# Mutating a minibinder against a nuclear transport factor 2 family protein

The binder covers a patch of helices, loops and a little strand on a nuclear transport factor 2 family protein from a Chloroflexia bacterium. This surface is rich in leucine and alanine, with charged residues nearby.

Target sequence: MAALNPSDVARAWWRAIDRADFDAAILLMAPETVIDWPLSNERMASPEMWKEVNAHYPGRWSASVRSVVAEDTSVVTRTDVSDGSITVLAISFFTVENGLITNLIEYWPEPYAPPAGRSQWTVPISPIPAD

Starting binder: DSSSKFNLKKAERIAKYIQRLLEGGMSEDDYEFLKIVYRILKVALEEIEEESSNSDNPDDPDTKRNMRIIELFMEVIKEMIDEYEEEQEEERRR

Computed backbone of the complex, before any changes:
């Protein structure tokens, strides 16, 4: 029987989100899991609250995992989340114990224009994101 | 550590998911997902069995009931997985 890696759990969680199947996603979370969104200063105190937030979010969003880094119980994912018009980045820090997500801290950074005065030392990142 | 213990809320989530698939059918994504859920339940069962064997109260009725509930979910999920695999094998032969 193959071992259940924490990275497999995180990938399965994102696959469920990609399908907009939030009921499936919370099957992978311990009932007492807290989900924090620090950049908006929001805490969802349970998977059910997380499900309600996502189920009531406007639009249809797909998710594609760009990279996964995992060590022991810690998993970090970078995931492209898109509604077909825009793509945003999620940077998610999971604690996974015994096959279940027990904690999640997730950053949703907003793009911004570069400040003036430094463009002589930069070039644009590729139009197709590479990691 | 105790965050992984089986409880009523987890059982309700699993039962609802199973019911939805039985009523509405399974996609390949659901099939792959059920295999993960099966592994999670197996780990949970092994942990409860280990804790029970080391406990001062190894015959606790609540623990035995939870173990039996997990076993039943695993049996149903295994049947769903097996049926899906059989259907896919039949489709390949045609």
């Amino acid at each position: 029987m193959a071992a259940l890696n924490p990275s497999d759990v995180a990938r399965a969680w994102w696959r469920a989100i990609d399908r907009a199947d939030f009921d499936a996603a919370i099957l992978l979370m311990a009932p007492e899991t807290v989900i924090d969104w620090p950049l908006s200063n929001e805490r969802m105190a349970s998977p059910e609250m997380w499900k309600e937030v996502n189920a009531h979010y406007p639009g249809r969003w797909s998710a594609s995992v760009r990279s996964v880094v995992a060590e022991d119980t810690s998993v970090v994912t970078r995931t492209d989340v898109s509604d077909g018009s825009i793509t945003v980045l999620a940077i998610s820090f999971f604690t996974v114990e015994n096959g279940l997500i027990t904690n999640l801290i997730e950053y949703w950074p907003e793009p911004y224009a570069p400040p003036a005065g430094r463009s002589q030392w930069t070039v644009p990142i590729s139009p197709i994101p590479a990691d | 550590d105790s965050s992984s213990k089986f409880n009523l809320k987890k059982a309700e989530r699993i039962a609802k998911y199973i019911q939805r698939l039985l009523e509405g059918g399974m996609s390949e994504d659901d099939y792959e997902f059920l295999k993960i859920v099966y592994r999670i339940l197996k780990v949970a069962l092994e942990e409860i069995e280990e804790e029970s064997s080391n406990s001062d109260n190894p015959d606790d009725p609540d623990t035995k009931r939870n173990m039996r509930i997990i076993e039943l979910f695993m049996e149903v999920i295994k049947e769903m997985i097996d049926e899906y695999e059989e259907e896919q094998e039949e489709e390949r032969r045609r």

Every effect on binding described here, like every structure, comes from computation rather than experiment. Each variant is made from, and compared with, the best design so far. Residues belong to the binder unless marked as the target's.

## 1. V43I

V43, in helix 2, rests against target N98. How would you characterise the impact of V43I on the bound state?

Prediction: The bound state is greatly stabilised. I43 keeps that contact and reaches target L4, as I36 now does too, although R13 loses a backbone hydrogen bond to target I26. The extra carbon probably improves hydrophobic packing. V43I is carried forward.

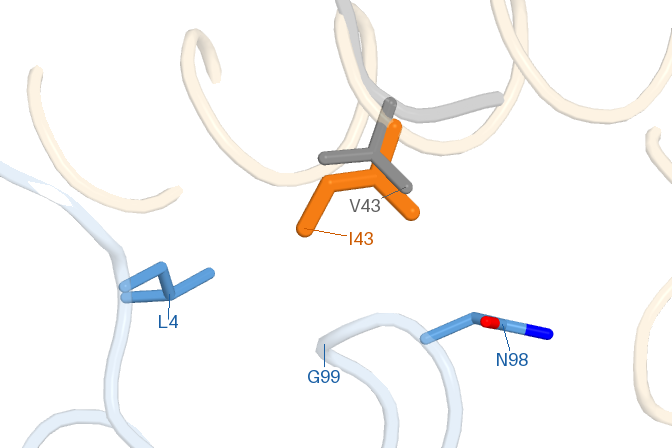
V43I, with the old side chain in gray, the new in orange, and target L4, N98 and G99 in blue. In every panel, a dashed line is a polar contact in that particular model; the text counts only contacts that most of the models share.

## 2. S4L and I40R

Loop residue S4 grazes target N98, while I40 in helix 2 nestles against target L4, G99 and L100. Does S4L with I40R favour binding or disfavour it?

Prediction: Strongly disfavours it. No reliable bound arrangement emerges. Forcing a charge among leucines is a plausible cause, but neither mutation is tested alone.

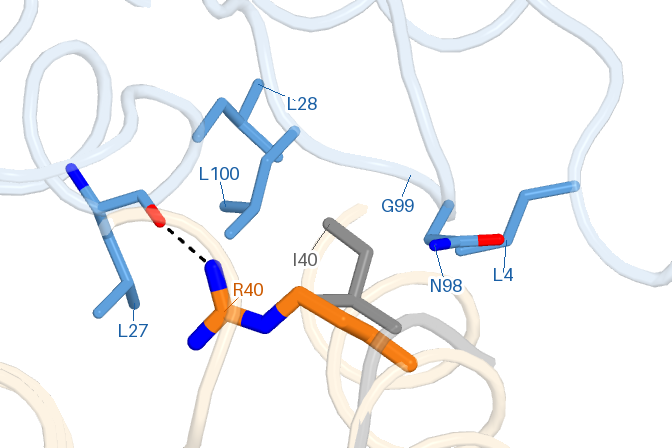
I40R with target L4, L28, G99 and L100.

## 3. S3K and E46K

Loop residue S3 brushes target A30, P31, E32 and L100; E46 in helix 2 has no regular partner. Which direction does affinity move with S3K and E46K?

Prediction: Nowhere much. Neither lysine holds a target contact, which may explain the indifference. The pair is not kept.

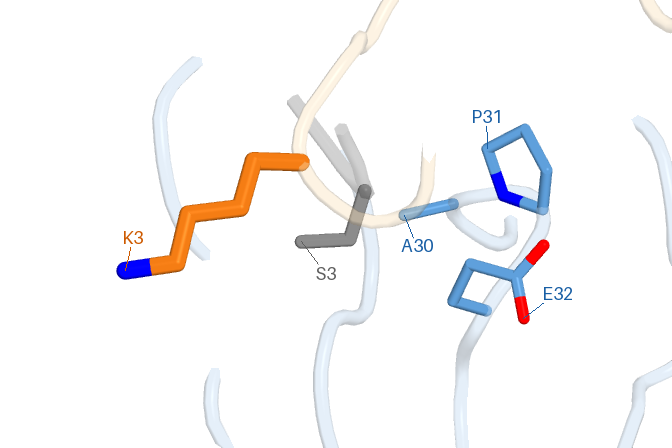
S3K with target A30, P31 and E32.

## 4. F33H and A44Q

In helix 2, F33 lies against target A24, L27 and L28, while A44 makes no lasting contact. Is the variant with F33H and A44Q a tighter or a looser binder?

Prediction: Tighter. H33 still touches target A24 and L28 and hydrogen-bonds to the former's backbone, while Q44 reaches target L100. Among other shifts, V37 meets target L27 and D29 loses its salt bridge to target R15. Either new side chain could supply the gain, and both are carried forward.

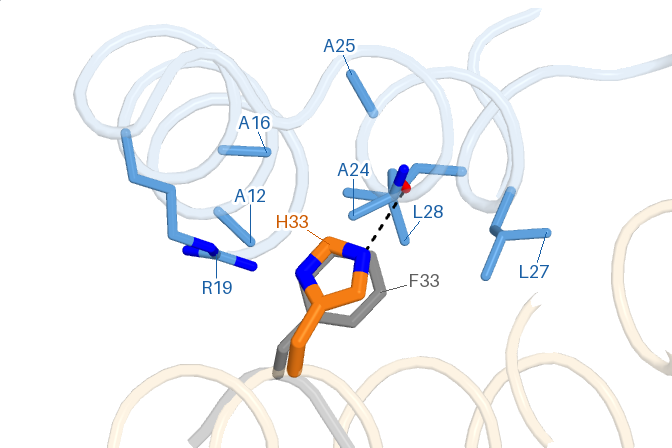
F33H with target A24, L27 and L28.

## 5. I36Q

I36, in helix 2, leans on target L4. What does I36Q do to the bound state?

Prediction: It is greatly destabilised. Q36 still touches that leucine, but R39, Q44 and E47 each lose a target contact. A polar amide is probably a poor partner for this oily spot.

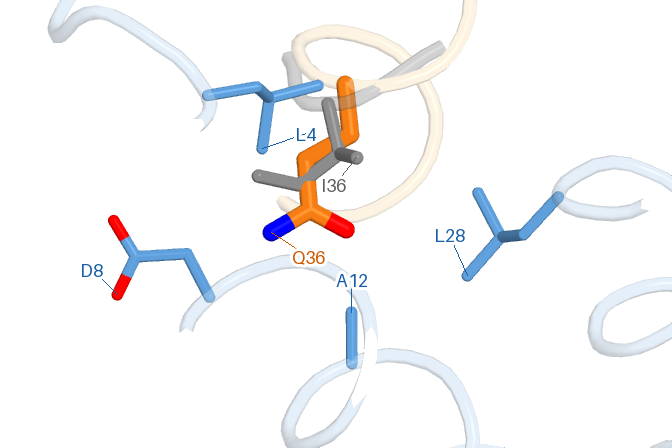
I36Q with target L4, D8, A12 and L28.

## 6. K5V

Loop residue K5 forms a salt bridge with target E97 and touches target L100. Does K5V favour binding or disfavour it?

Prediction: Neither, it seems. Valine retains the leucine contact but gives up the salt bridge, and K10 and Q44 each lose a contact. The bridge apparently adds little. K5 stays.

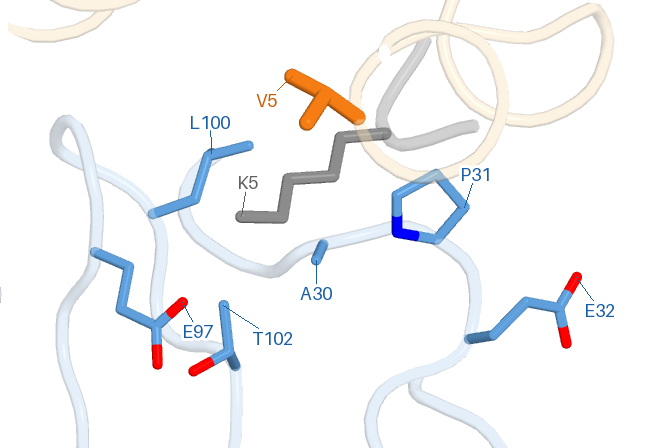
K5V with target P31, E97 and L100.

## 7. Y17M

Y17, in helix 1, covers target A24 and L27. Which way does affinity move with Y17M?

Prediction: Sharply downward. M17 holds only target L27. R13 finds new partners, including target D23, but K10 loses its hydrogen bonds to the target backbone. A flexible chain may be unable to replace the broad tyrosine ring.

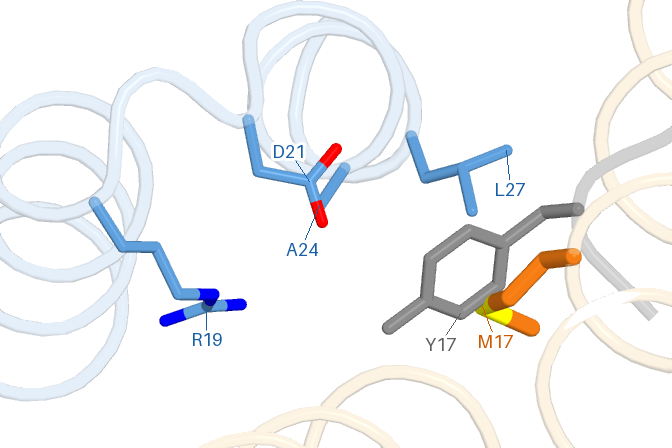
Y17M with target R19, D21, A24 and L27.

## 8. R20Y

R20, in helix 1, forms a salt bridge with target D21. Relative to the best design so far, is the R20Y variant tighter or looser?

Prediction: Looser. Y20 finds no consistent partner, so the lost charge pair is the likely cost.

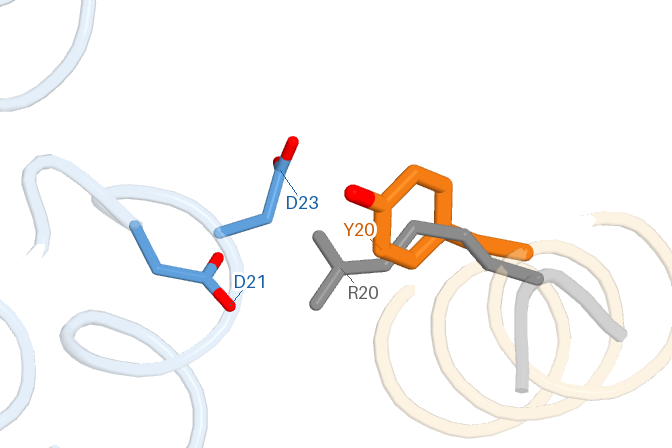
R20Y with target D21 and D23.

## 9. Y17T

Y17 sits against target A24 and L27. How would you characterise the impact of Y17T on the bound state?

Prediction: It is severely destabilised. The binder can no longer be placed with confidence. Threonine is probably too short to cover the same surface.

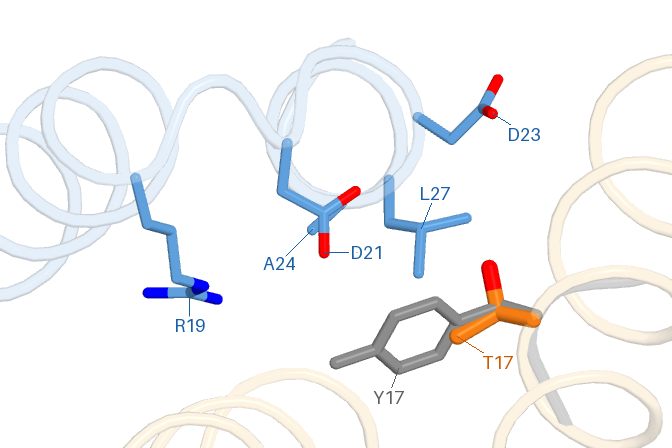
Y17T, laid onto the earlier design's pose, with target D21, A24 and L27.

## 10. D30S

D30, in helix 2, lies near another negative charge, target D21. Does D30S favour binding or disfavour it?

Prediction: Strongly disfavours it. S30 has no stable partner, and K9, K10 and I40 each lose a target contact. Removing a repulsion would ordinarily help, and the local contacts do not explain the result.

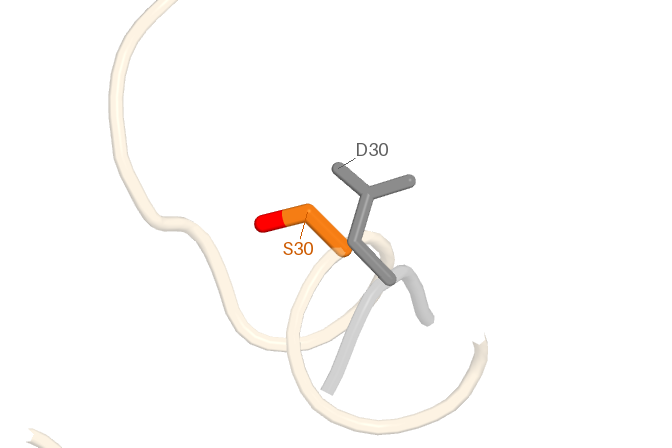
D30S, with the old binder laid onto the new pose and no target residue near enough to draw.

## 11. Y17H

The ring of Y17 spans target A24 and L27. Which direction does affinity move with Y17H?

Prediction: Steeply downward. H17 keeps both contacts, yet R39 loses a hydrogen bond to target A2 and I40 parts from target L4. Perhaps the smaller, more polar ring supports the interface less well.

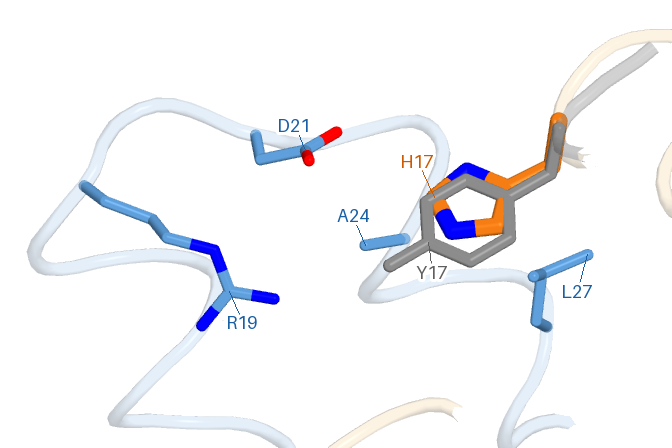
Y17H with target R19, D21, A24 and L27.

## 12. Y38M

Y38, in helix 2, only skims target M1. Is the Y38M variant a tighter or a looser binder?

Prediction: Neither; affinity roughly matches the best design so far. M38 makes no persistent contact, suggesting a peripheral position. Y38 stays.

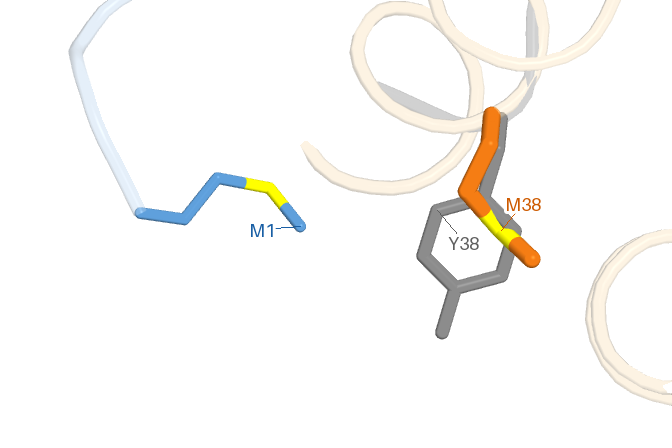
Y38M with target M1.

## 13. D30Y and H33M

D30 is near target D21, while H33 touches target A24 and L28 and makes a backbone hydrogen bond. How do D30Y and H33M affect the bound state?

Prediction: It is greatly destabilised. No dependable complex is found. Added bulk at position 30 or a missing hydrogen bond at 33 could be responsible.

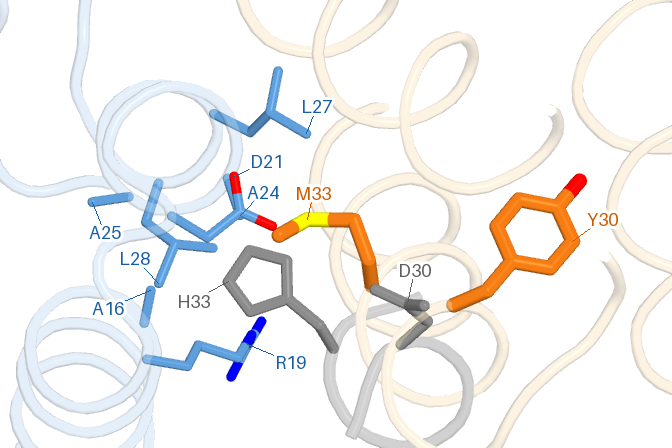
H33M and D30Y, laid onto the earlier design's pose, with target D21, A24 and L28.

## 14. H33L and I36V

H33 engages target A24 and L28, and I36 meets target L4. Does H33L with I36V favour binding or disfavour it?

Prediction: Strongly disfavours it. L33 preserves the packing without the hydrogen bond, and V36 hardly reaches the target. K10 loses two hydrogen bonds to the target backbone, while R13 gains two. The missing polar group, the shorter side chain or both may matter.

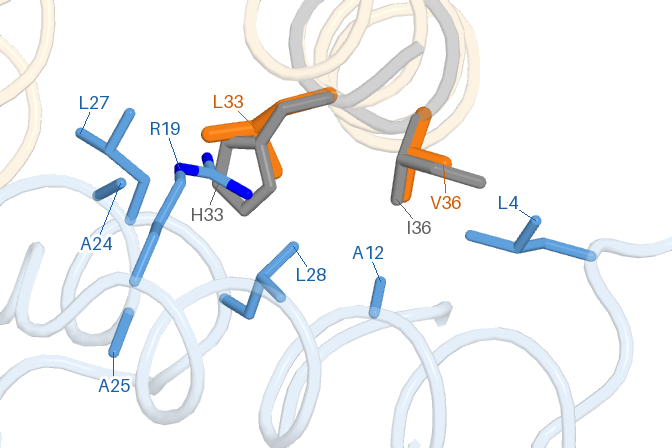
H33L and I36V with target L4, A24 and L28.

## 15. R20D and H33D

R20 pairs with target D21, and H33 bonds to the backbone of target A24. Which way does affinity move with R20D and H33D?

Prediction: Far downward. The binder's placement becomes uncertain. D20 may repel target D21, and D33 may sit badly on a nonpolar patch, but their effects cannot be separated.

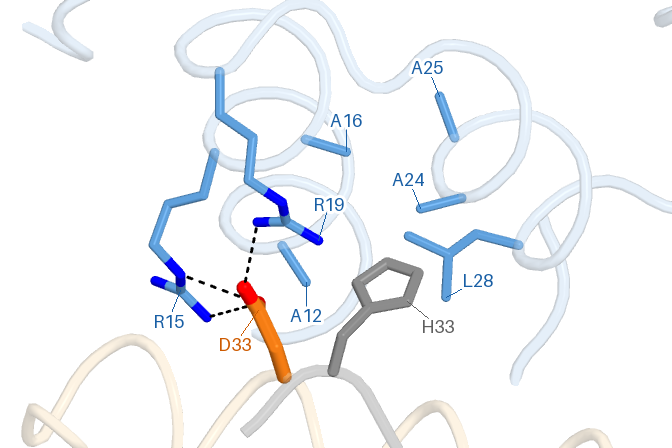
H33D with target R19, A24 and L28.

## 16. R13D

R13, in helix 1, touches target I26 and forms a salt bridge with target E48. Is the R13D variant a tighter or a looser binder?

Prediction: Tighter. D13 still touches target I26, but puts a like charge near target E48. These contacts do not account for the gain. R13D is carried forward.

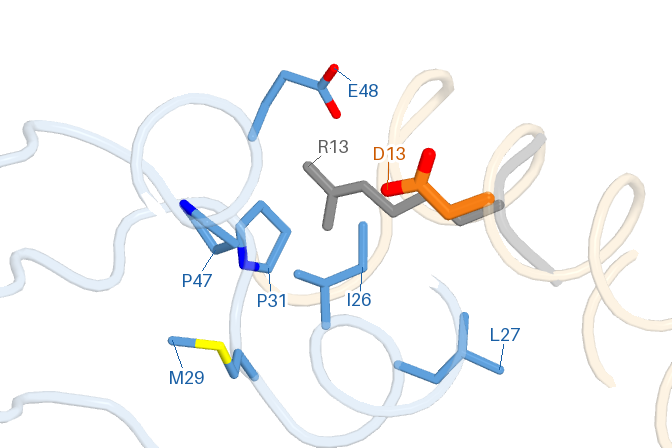
R13D with target I26, P47 and E48.

## The resulting design

The best design overall combines V43I, F33H, A44Q and R13D. It has a confidently modelled interface and is predicted to bind far better than the start.

Final sequence: DSSSKFNLKKAEDIAKYIQRLLEGGMSEDDYEHLKIVYRILKIQLEEIEEESSNSDNPDDPDTKRNMRIIELFMEVIKEMIDEYEEEQEEERRR

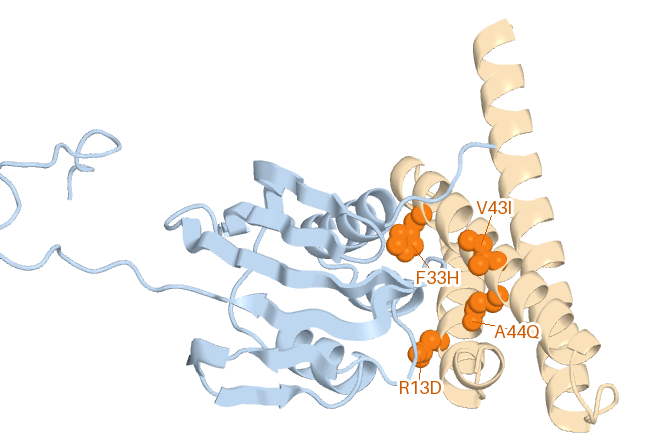
The final complex, with the target pale blue, the binder pale orange and side chains that differ from the start as orange spheres.

## What this target wants

The predictions favour hydrophobic side chains around target L4 and L100, supplied here by I36, I40 and I43. They also favour tyrosine at 17 over target A24 and L27, and a positive R20 opposite target D21. H33, with its backbone hydrogen bond, and Q44 are supported only as a pair. Aspartate is preferred to arginine at 13 and to serine at 30, despite acidic target neighbours, so charge matching alone is an unreliable guide.

The predictions argue against replacing Y17 with smaller side chains, making position 36 polar, or removing R20 or D30. Charges at 33 and 40 also look risky, though that evidence comes from double mutations. Positions 3, 5, 38 and 46 tolerate the mutations tried, with no clear predicted gain.